Tuning a minibinder for a Helobdella robusta SH2 domain

The target is an SH2 domain-containing protein from Helobdella robusta, possibly just one domain of it.

Target sequence: MLIRWYHGPITRQEAESRLRNEREGSYLIRNSESNRLDYSLSIKSSNGCVHLKIVTNHEGRFILGQCSQPFASVPKMIQYYTLNKLPIKGAEHMSLTFPVGY

Starting binder sequence: SPSSLYSLEDLKEKLEEIEEFQREYRRRARRRAAREAAGEGRTAADEEEALADEAGMRLLVAFLKEMLEELLRAQQ

Structure prediction before any mutation:
């Protein structure tokens, strides 16, 4: 299911529950708890879950965490990171491999 | 042979998902309006729900746009 990886305004803790039994590289998109107009990407890693906020800069482009290039849309960002490693420091670089359906 | 990332079945599934989201979006909006009309006022939770609904709709539309662009590109 191509777009059921958007899980709506679930909490970070609920996202971790949905990813608990999933394989490494599994991911979902949800609304950010700090600002519901923003999104968060939650990813299953070898050491638990990683959560990265997707924010809009002043030009209206989307940035993943503090380290990514700007993207014109969230779908374009997701597509890019299915083919490229995530910019996560202190952990093994991963790609978005398995979308988790809702 | 065409190399589209998306099929017609993928588009149909996306449209069904959007319709389901729209039904719930409208239901939640009607509930908030009914509470306000009954004099109960708007809560912080209602405002957060409305913001999340707006963000969700924008995301689903953005994904639909990407799918249509890919399907059109594959036909060229």
């Amino acid at each position: 299911m191509l777009i059921r990886w958007y899980h709506g305004p679930i909490t970070r803790q609920e996202a971790e529950s949905r990813l608990r039994n999933e394989r490494e590289g599994s991911y979902l998109i949800r609304n950010s708890e700090s600002n519901r107009l923003d999104y968060s990407l939650s990813i299953k890693s070898s050491n638990g879950c990683v959560h990265l906020k997707i924010v809009t800069n002043h030009e209206g482009r989307f940035i993943l965490g503090q380290c990514s290039q700007p993207f014109a849309s969230v779908p374009k960002m997701i597509q890019y990171y299915t083919l490229n490693k995530l910019p996560i420091k202190g952990a093994e670089h991963m790609s978005l491999t398995f979308p988790v359906g809702y | 042979s065409p190399s589209s990332l998306y099929s017609l079945e993928d588009l149909k599934e996306k449209l069904e998902e959007i319709e389901e989201f729209q039904r719930e979006y409208r239901r939640r909006a009607r509930r908030r309006a009914a509470r306000e009309a009954a004099g109960e006022g708007r809560t912080a939770a209602d405002e957060e729900e409305a913001l999340a609904d707006e963000a969700g709709m924008r995301l689903l539309v953005a994904f639909l746009k990407e799918m249509l662009e890919e399907l059109l590109r594959a036909q060229q």

Every structure here is modelled, and every effect on binding comes from computation, not experiment.

1. Q: What does F21->Y + M67->P, a substitution in each binder helix, do to the starting design? A: It comes out far behind in the prediction, so the starting design remains the baseline. F21 only grazes target Y6 and M67 has no lasting contact, yet the variant cannot be placed on the target with any confidence. Proline breaks helical hydrogen bonding, making P67 a plausible culprit, though the pair is not separated.

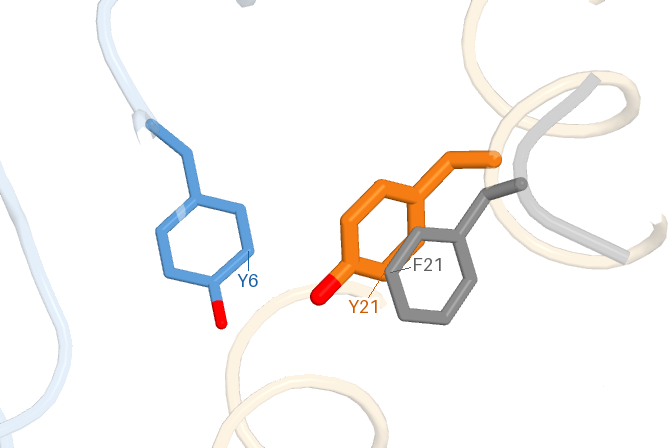
F21->Y near target Y6, with the variant laid onto the earlier design's pose; close-ups show the old side chain in gray, the new in orange and target residues in blue. Each close-up shows one of several predicted models, with close polar atoms joined by dashes; the text follows the consensus of the predictions, so the two can differ.

2. Q: How does K14->A fare in the binder's first helix? A: It comes out ahead in the prediction and becomes the baseline. The lysine lies against target I3, whereas the alanine meets target L2. Binder E13 now touches L2 and hydrogen-bonds to the backbone of target M1, while binder E17 bonds to the backbone of L2. Removing a long side chain may let the target's N-terminal loop settle against the helix.

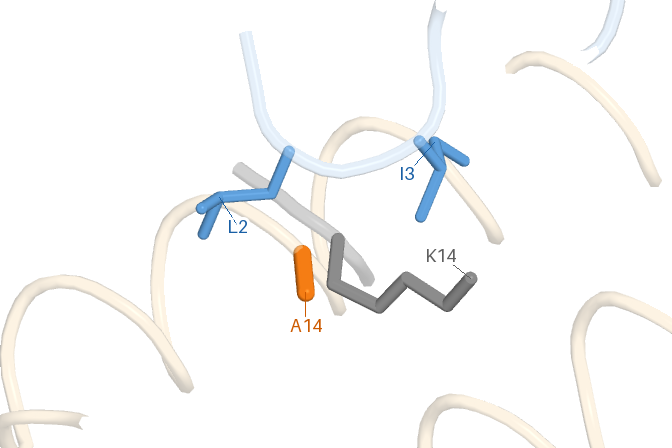
K14->A beside target L2 and I3.

3. Q: What about reversing a charge in each helix with E20->R + E48->K? A: The prediction puts this pair behind, and the baseline stands. E20 forms a salt bridge with target R4, and E48 with target R36. R20 keeps no regular contact, while K48 still lies along R36 without pairing with it. The backbone hydrogen bonds gained in trial 2 also disappear. Positive side chains are probably poor partners for these arginines, though neither substitution is tested alone.

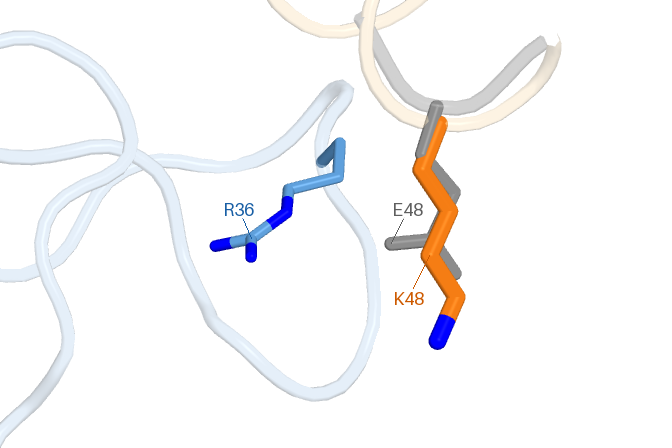
E48->K beside target R36.

4. Q: Where does L60->D + E66->D, in the second helix, leave the design? A: About level in the prediction, so the baseline is unchanged. L60 rests against target I3, which D60 scarcely reaches. The shorter acid at binder position 66 keeps the salt bridge to target K76, shifts its packing from target P75 to K76, and adds a hydrogen bond to target S73. A gain there could be offsetting the lost hydrophobic contact.

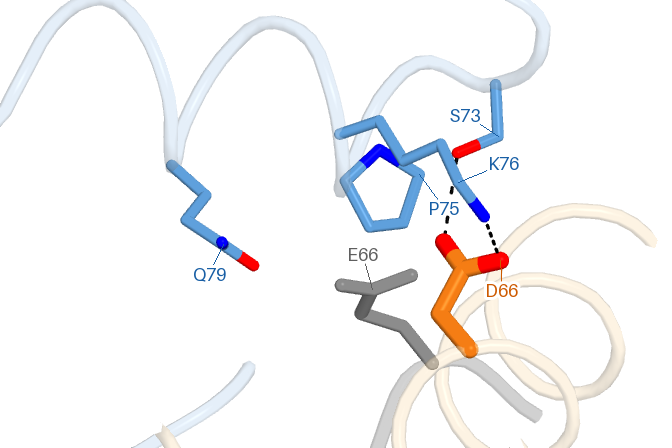
E66->D with target S73, P75, K76 and Q79.

5. Q: And L60->M + E66->D? A: This version comes out ahead in the prediction, and both substitutions enter the baseline. D66 makes the same contacts as in trial 4, while M60 retains target I3 and also reaches target Y6. The two trials differ only at position 60, so methionine is favored over aspartate there, probably because a flexible, nonpolar chain suits those neighbors. How much D66 contributes remains open.

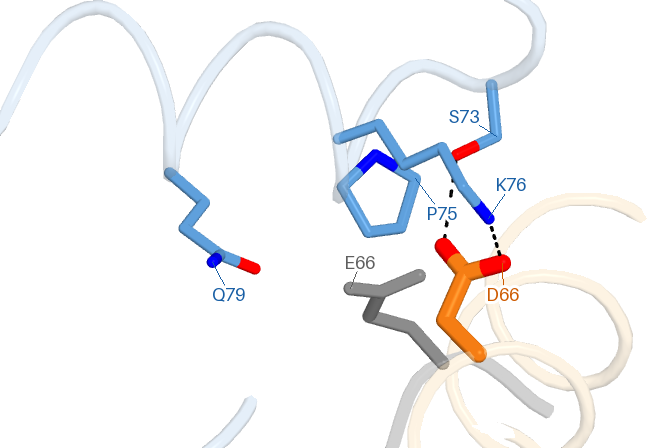
E66->D among target S73, P75, K76 and Q79.

6. Q: What happens with E17->V + F63->L, one in each helix? A: The pair moves ahead in the prediction and is carried forward. V17 gives up the glutamate's hydrogen bonds to the backbone of target L2 and I3 and leans on target R4 instead. L63 keeps the phenylalanine's contacts with target I3 and P75 but lets go of L2. I3 also moves from binder M60 toward binder E13 and A14. The smaller side chains may allow a better seating of the target's loop, though the credit cannot be divided.

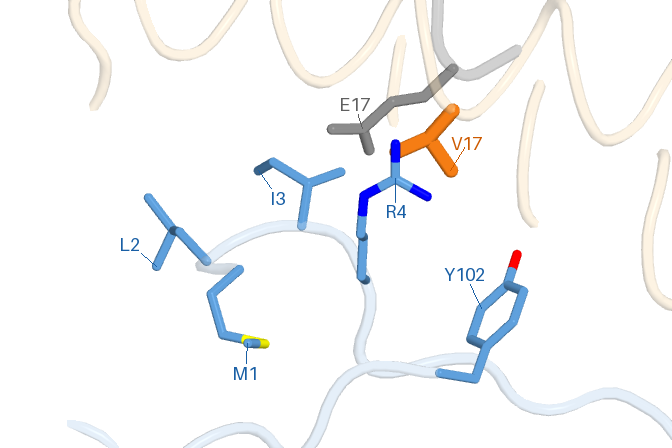
E17->V with target M1, L2, I3, R4 and Y102.

7. Q: What is the effect of L5->F, in the loop before the binder's first helix? A: The variant comes out ahead in the prediction, giving a new baseline. Leucine touches only target Q79, while phenylalanine also reaches target M1 and T82. Binder D10 gains contact with target M1 and I3, and binder L63 with target W5. The broad ring appears to bridge the target's N-terminus and the helix bearing Q79 and T82.

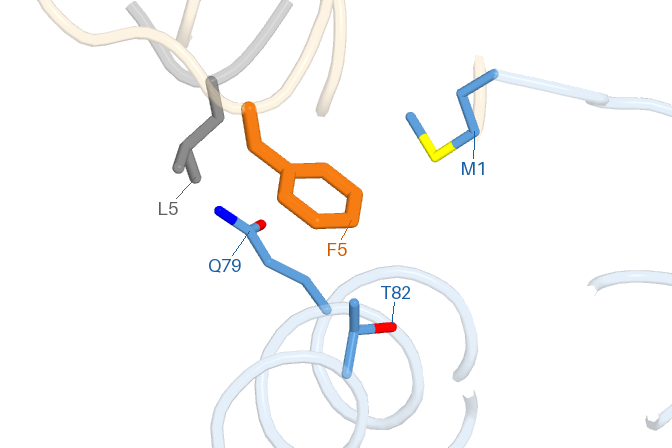
L5->F with target M1, Q79 and T82.

8. Q: How does the binder respond to F5->T + G56->M, in its loop and second helix? A: It falls far behind in the prediction, and neither is kept. T5 retains only target Q79, and binder Y6 and D10 both lose target M1. G56 just brushes target Y6 and Y39, whereas M56 presses against that Y6. Losing the ring, crowding a close approach between the proteins, or both could explain the drop.

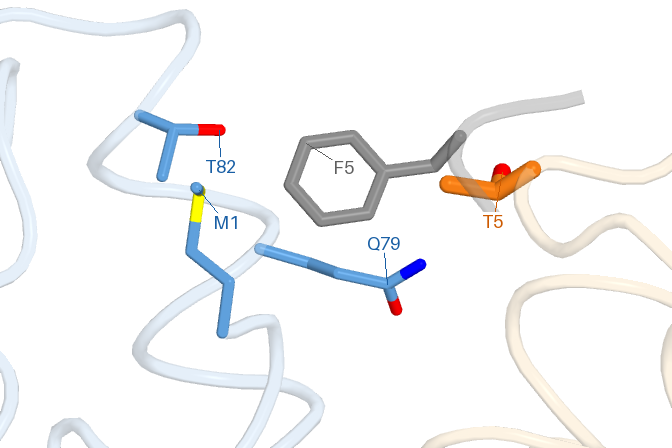
F5->T with target M1, Q79 and T82.

9. Q: What comes of E48->Q + L63->I in the second helix? A: The prediction places it behind the baseline, which stays. Q48 still lies along target R36 but, being neutral, cannot form the salt bridge. I63 touches target W5 and P75 just as leucine does. Further away, binder F5 and Y6 lose target M1. The missing charge pair would fit trial 3, although isoleucine's branched shape could also matter.

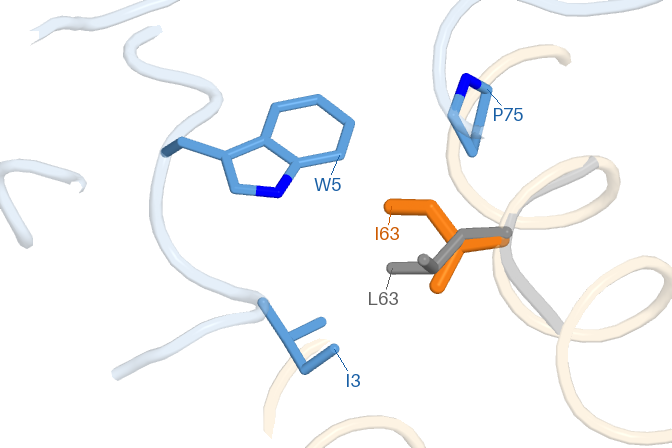
L63->I with target I3, W5 and P75.

10. Q: How does E13->Q + A55->D, one in each helix, compare? A: It comes out far behind in the prediction and is dropped. Q13 keeps the hydrogen bond to the backbone of target I3 but loses target L2. D55 preserves alanine's contacts with target L37 and Y39, adding a backbone hydrogen bond to L37 and a salt bridge to target R36. However, binder E48 loses R36, binder L51 loses L37, and binder R58 ends up near R36's positive charge. The new bonds may simply displace a better arrangement.

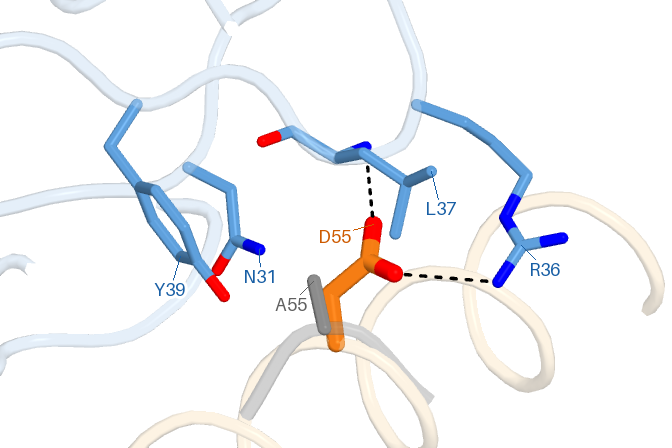
A55->D with target N31, R36, L37 and Y39.

11. Q: What does L63->D do in the second helix? A: The design lands far behind in the prediction, so leucine stays. L63 sits against target W5 and P75. Aspartate leaves W5, touches target L2 and I3, and hydrogen-bonds to the backbone of I3, while binder D10 loses target M1. That bond probably cannot repay the cost of placing a charge among nonpolar side chains.

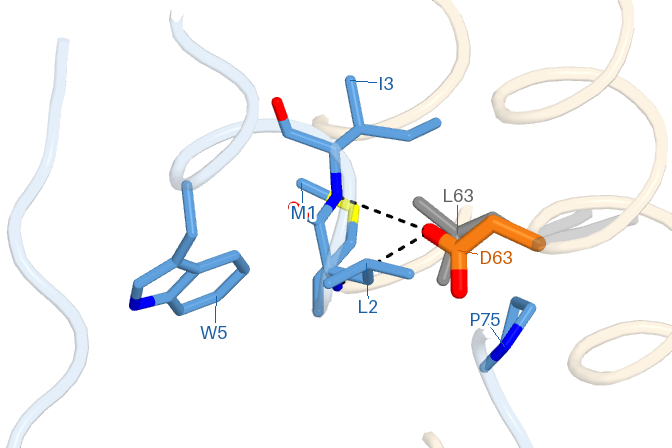
L63->D with target M1, L2, I3, W5 and P75.

12. Q: What about F5->M + A52->Y, in the loop and second helix? A: Together they come out far behind in the prediction, and the baseline holds. M5 keeps none of the ring's contacts with target M1, Q79 and T82. Y52 adds target N31 to alanine's partners, target P9 and R36, but binder E70 loses its hydrogen bond to Q79. The vacated ring site is a likely cost, and tyrosine's bulk may be another.

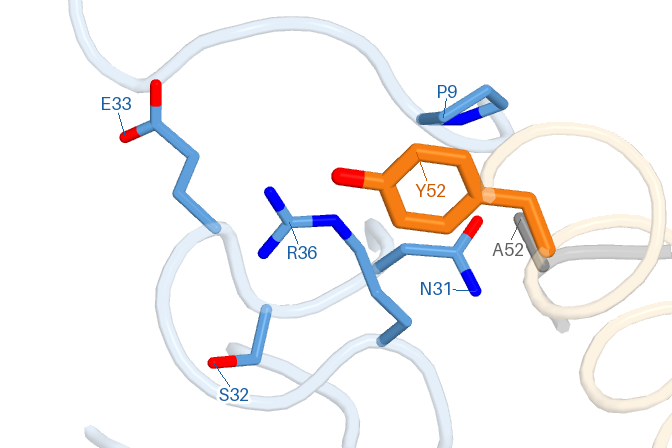
A52->Y with target P9, N31, S32, E33 and R36.

13. Q: How does A55->F fare in the second helix? A: Far behind in the prediction, leaving alanine in place. Phenylalanine touches the same target residues, L37 and Y39, and the backbone hydrogen bond to Y39 survives. Only the contact between binder A52 and target R36 goes, which hardly explains so large a drop. With trial 10, the result suggests that position 55 has room for little more than a methyl group.

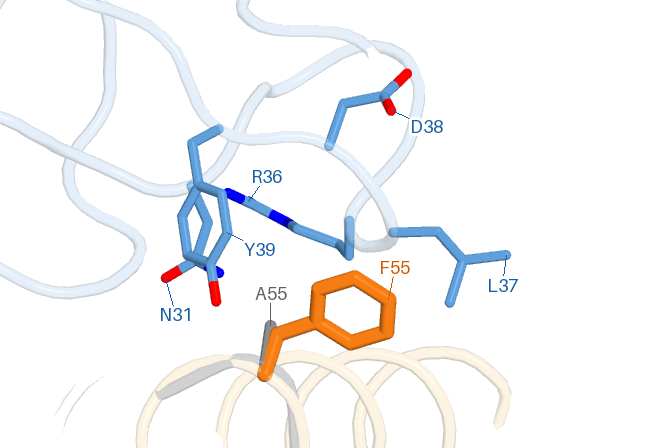
A55->F with target N31, R36, L37, D38 and Y39.

14. Q: What follows from L59->V, in the same helix? A: The prediction is essentially even, and the baseline keeps leucine. Valine reaches the same hydrophobic cluster of target W5, Y6, Y39, V74 and P75. Binder G56 gains a backbone hydrogen bond to target Y6, while binder E13 and E48 lose some contact. The site seems to accept either aliphatic side chain.

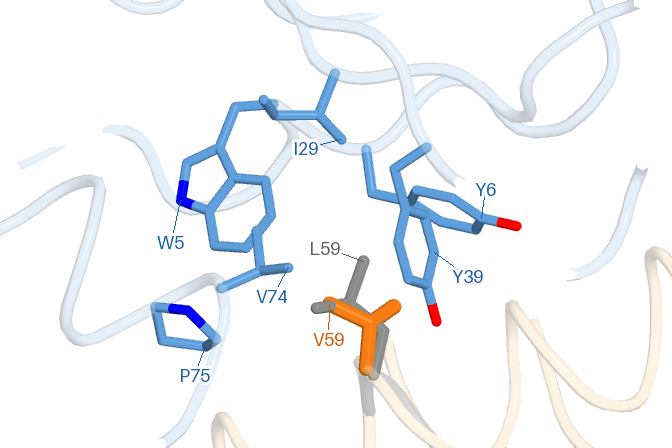
L59->V with target W5, Y6, I29, Y39, V74 and P75.

15. Q: And E69->H, toward the end of the second helix? A: It comes out neither ahead nor behind in the prediction and is not adopted. The glutamate forms a salt bridge with target K76, while histidine makes no persistent contact. That bridge looks dispensable, perhaps because binder D66 already pairs with the same lysine.

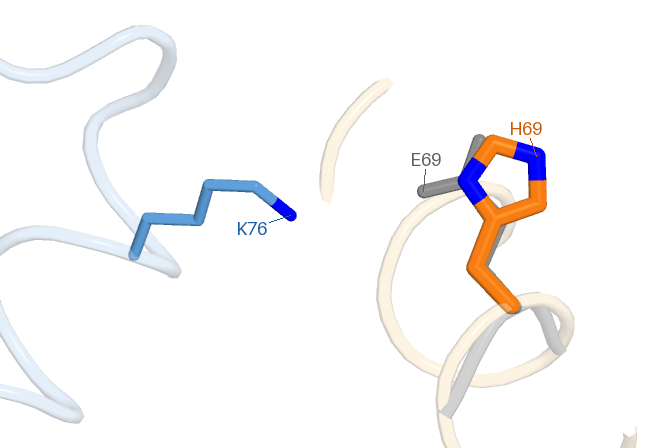
E69->H near target K76.

16. Q: What does E20->R + G56->A, one in each helix, bring? A: This variant trails far behind in the prediction and is set aside. The salt bridge from E20 to target R4 gives way to neighboring positive charges. A56 rests against target Y6, which glycine only skims, and binder F5 and Y6 lose target M1. Repulsion and crowding are both plausible: R20 also appears in trial 3, and a larger residue 56 in trial 8, but never alone.

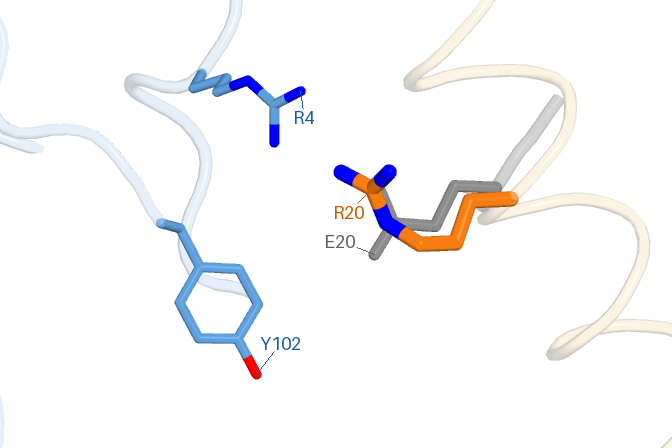
E20->R with target R4 and Y102.

17. Q: How do the aromatics of E13->W + M60->Y fare in the two helices? A: They finish roughly level in the prediction, so the baseline remains. W13 touches target I3 but loses the glutamate's hydrogen bond to its backbone and the contact with target L2. Y60 meets target Y6, as methionine does. Both positions appear to tolerate bulk, although opposing effects could be cancelling.

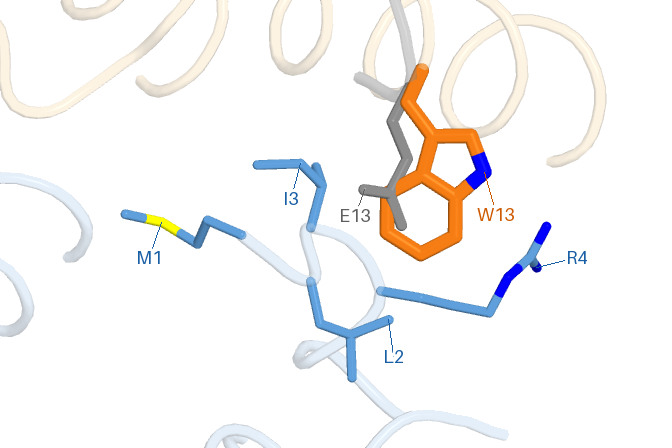
E13->W with target M1, L2, I3 and R4.

18. Q: What happens with F5->L + Y6->M in the binder's N-terminal loop? A: The pair comes out behind in the prediction and is not kept. Binder F5 touches target M1, Q79 and T82, and binder Y6 touches M1, but neither replacement stays in contact with the target. This agrees with trial 7, where phenylalanine is favored over leucine, while the tyrosine's own share is unresolved.

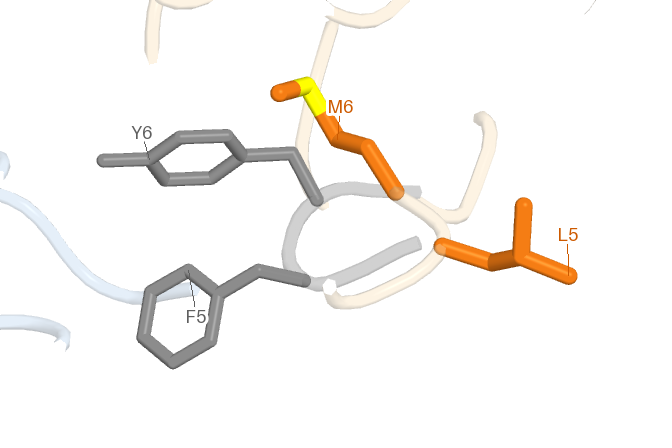
F5->L + Y6->M, with the old binder laid onto the new pose and no target residue near enough to be drawn.

The best design overall is the baseline from trial 7, carrying L5->F + K14->A + E17->V + L60->M + F63->L + E66->D. It comes out far ahead of the start in the prediction, with a confidently modelled interface.

Final binder sequence: SPSSFYSLEDLKEALEVIEEFQREYRRRARRRAAREAAGEGRTAADEEEALADEAGMRLMVALLKDMLEELLRAQQ

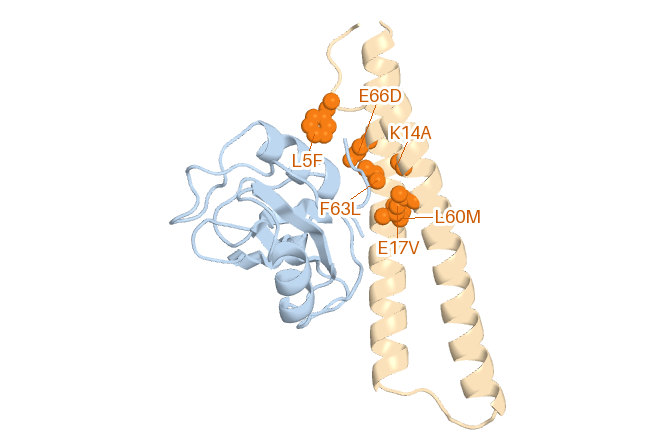
The whole final complex, with the target in pale blue, the binder in pale orange and side chains that differ from the start as orange spheres.

For this target, the predictions favor a nonpolar center on the binder's second helix: leucine or valine at 59 against target W5, Y6, Y39, V74 and P75, leucine at 63 against W5 and P75, and methionine or perhaps tyrosine at 60 against target Y6. Beside it they favor a small alanine at 55, facing target L37 and Y39, and less certainly A52 and G56. Around the target's N-terminus, they favor phenylalanine at binder position 5, spanning target M1, Q79 and T82, and alanine at 14, with binder D10 and E13 hydrogen-bonding to the target's backbone and V17 meeting target R4.

At the edges, the favored designs pair acids with the target's positive residues: binder E20 with R4, E48 with R36 and D66 with K76, though this evidence comes from paired substitutions. Binder E69 appears optional. The predictions most clearly disfavor aspartate at 63 and phenylalanine at 55. They also caution against losing the ring at 5, placing positive charges opposite the target's arginines, and putting proline into the second helix.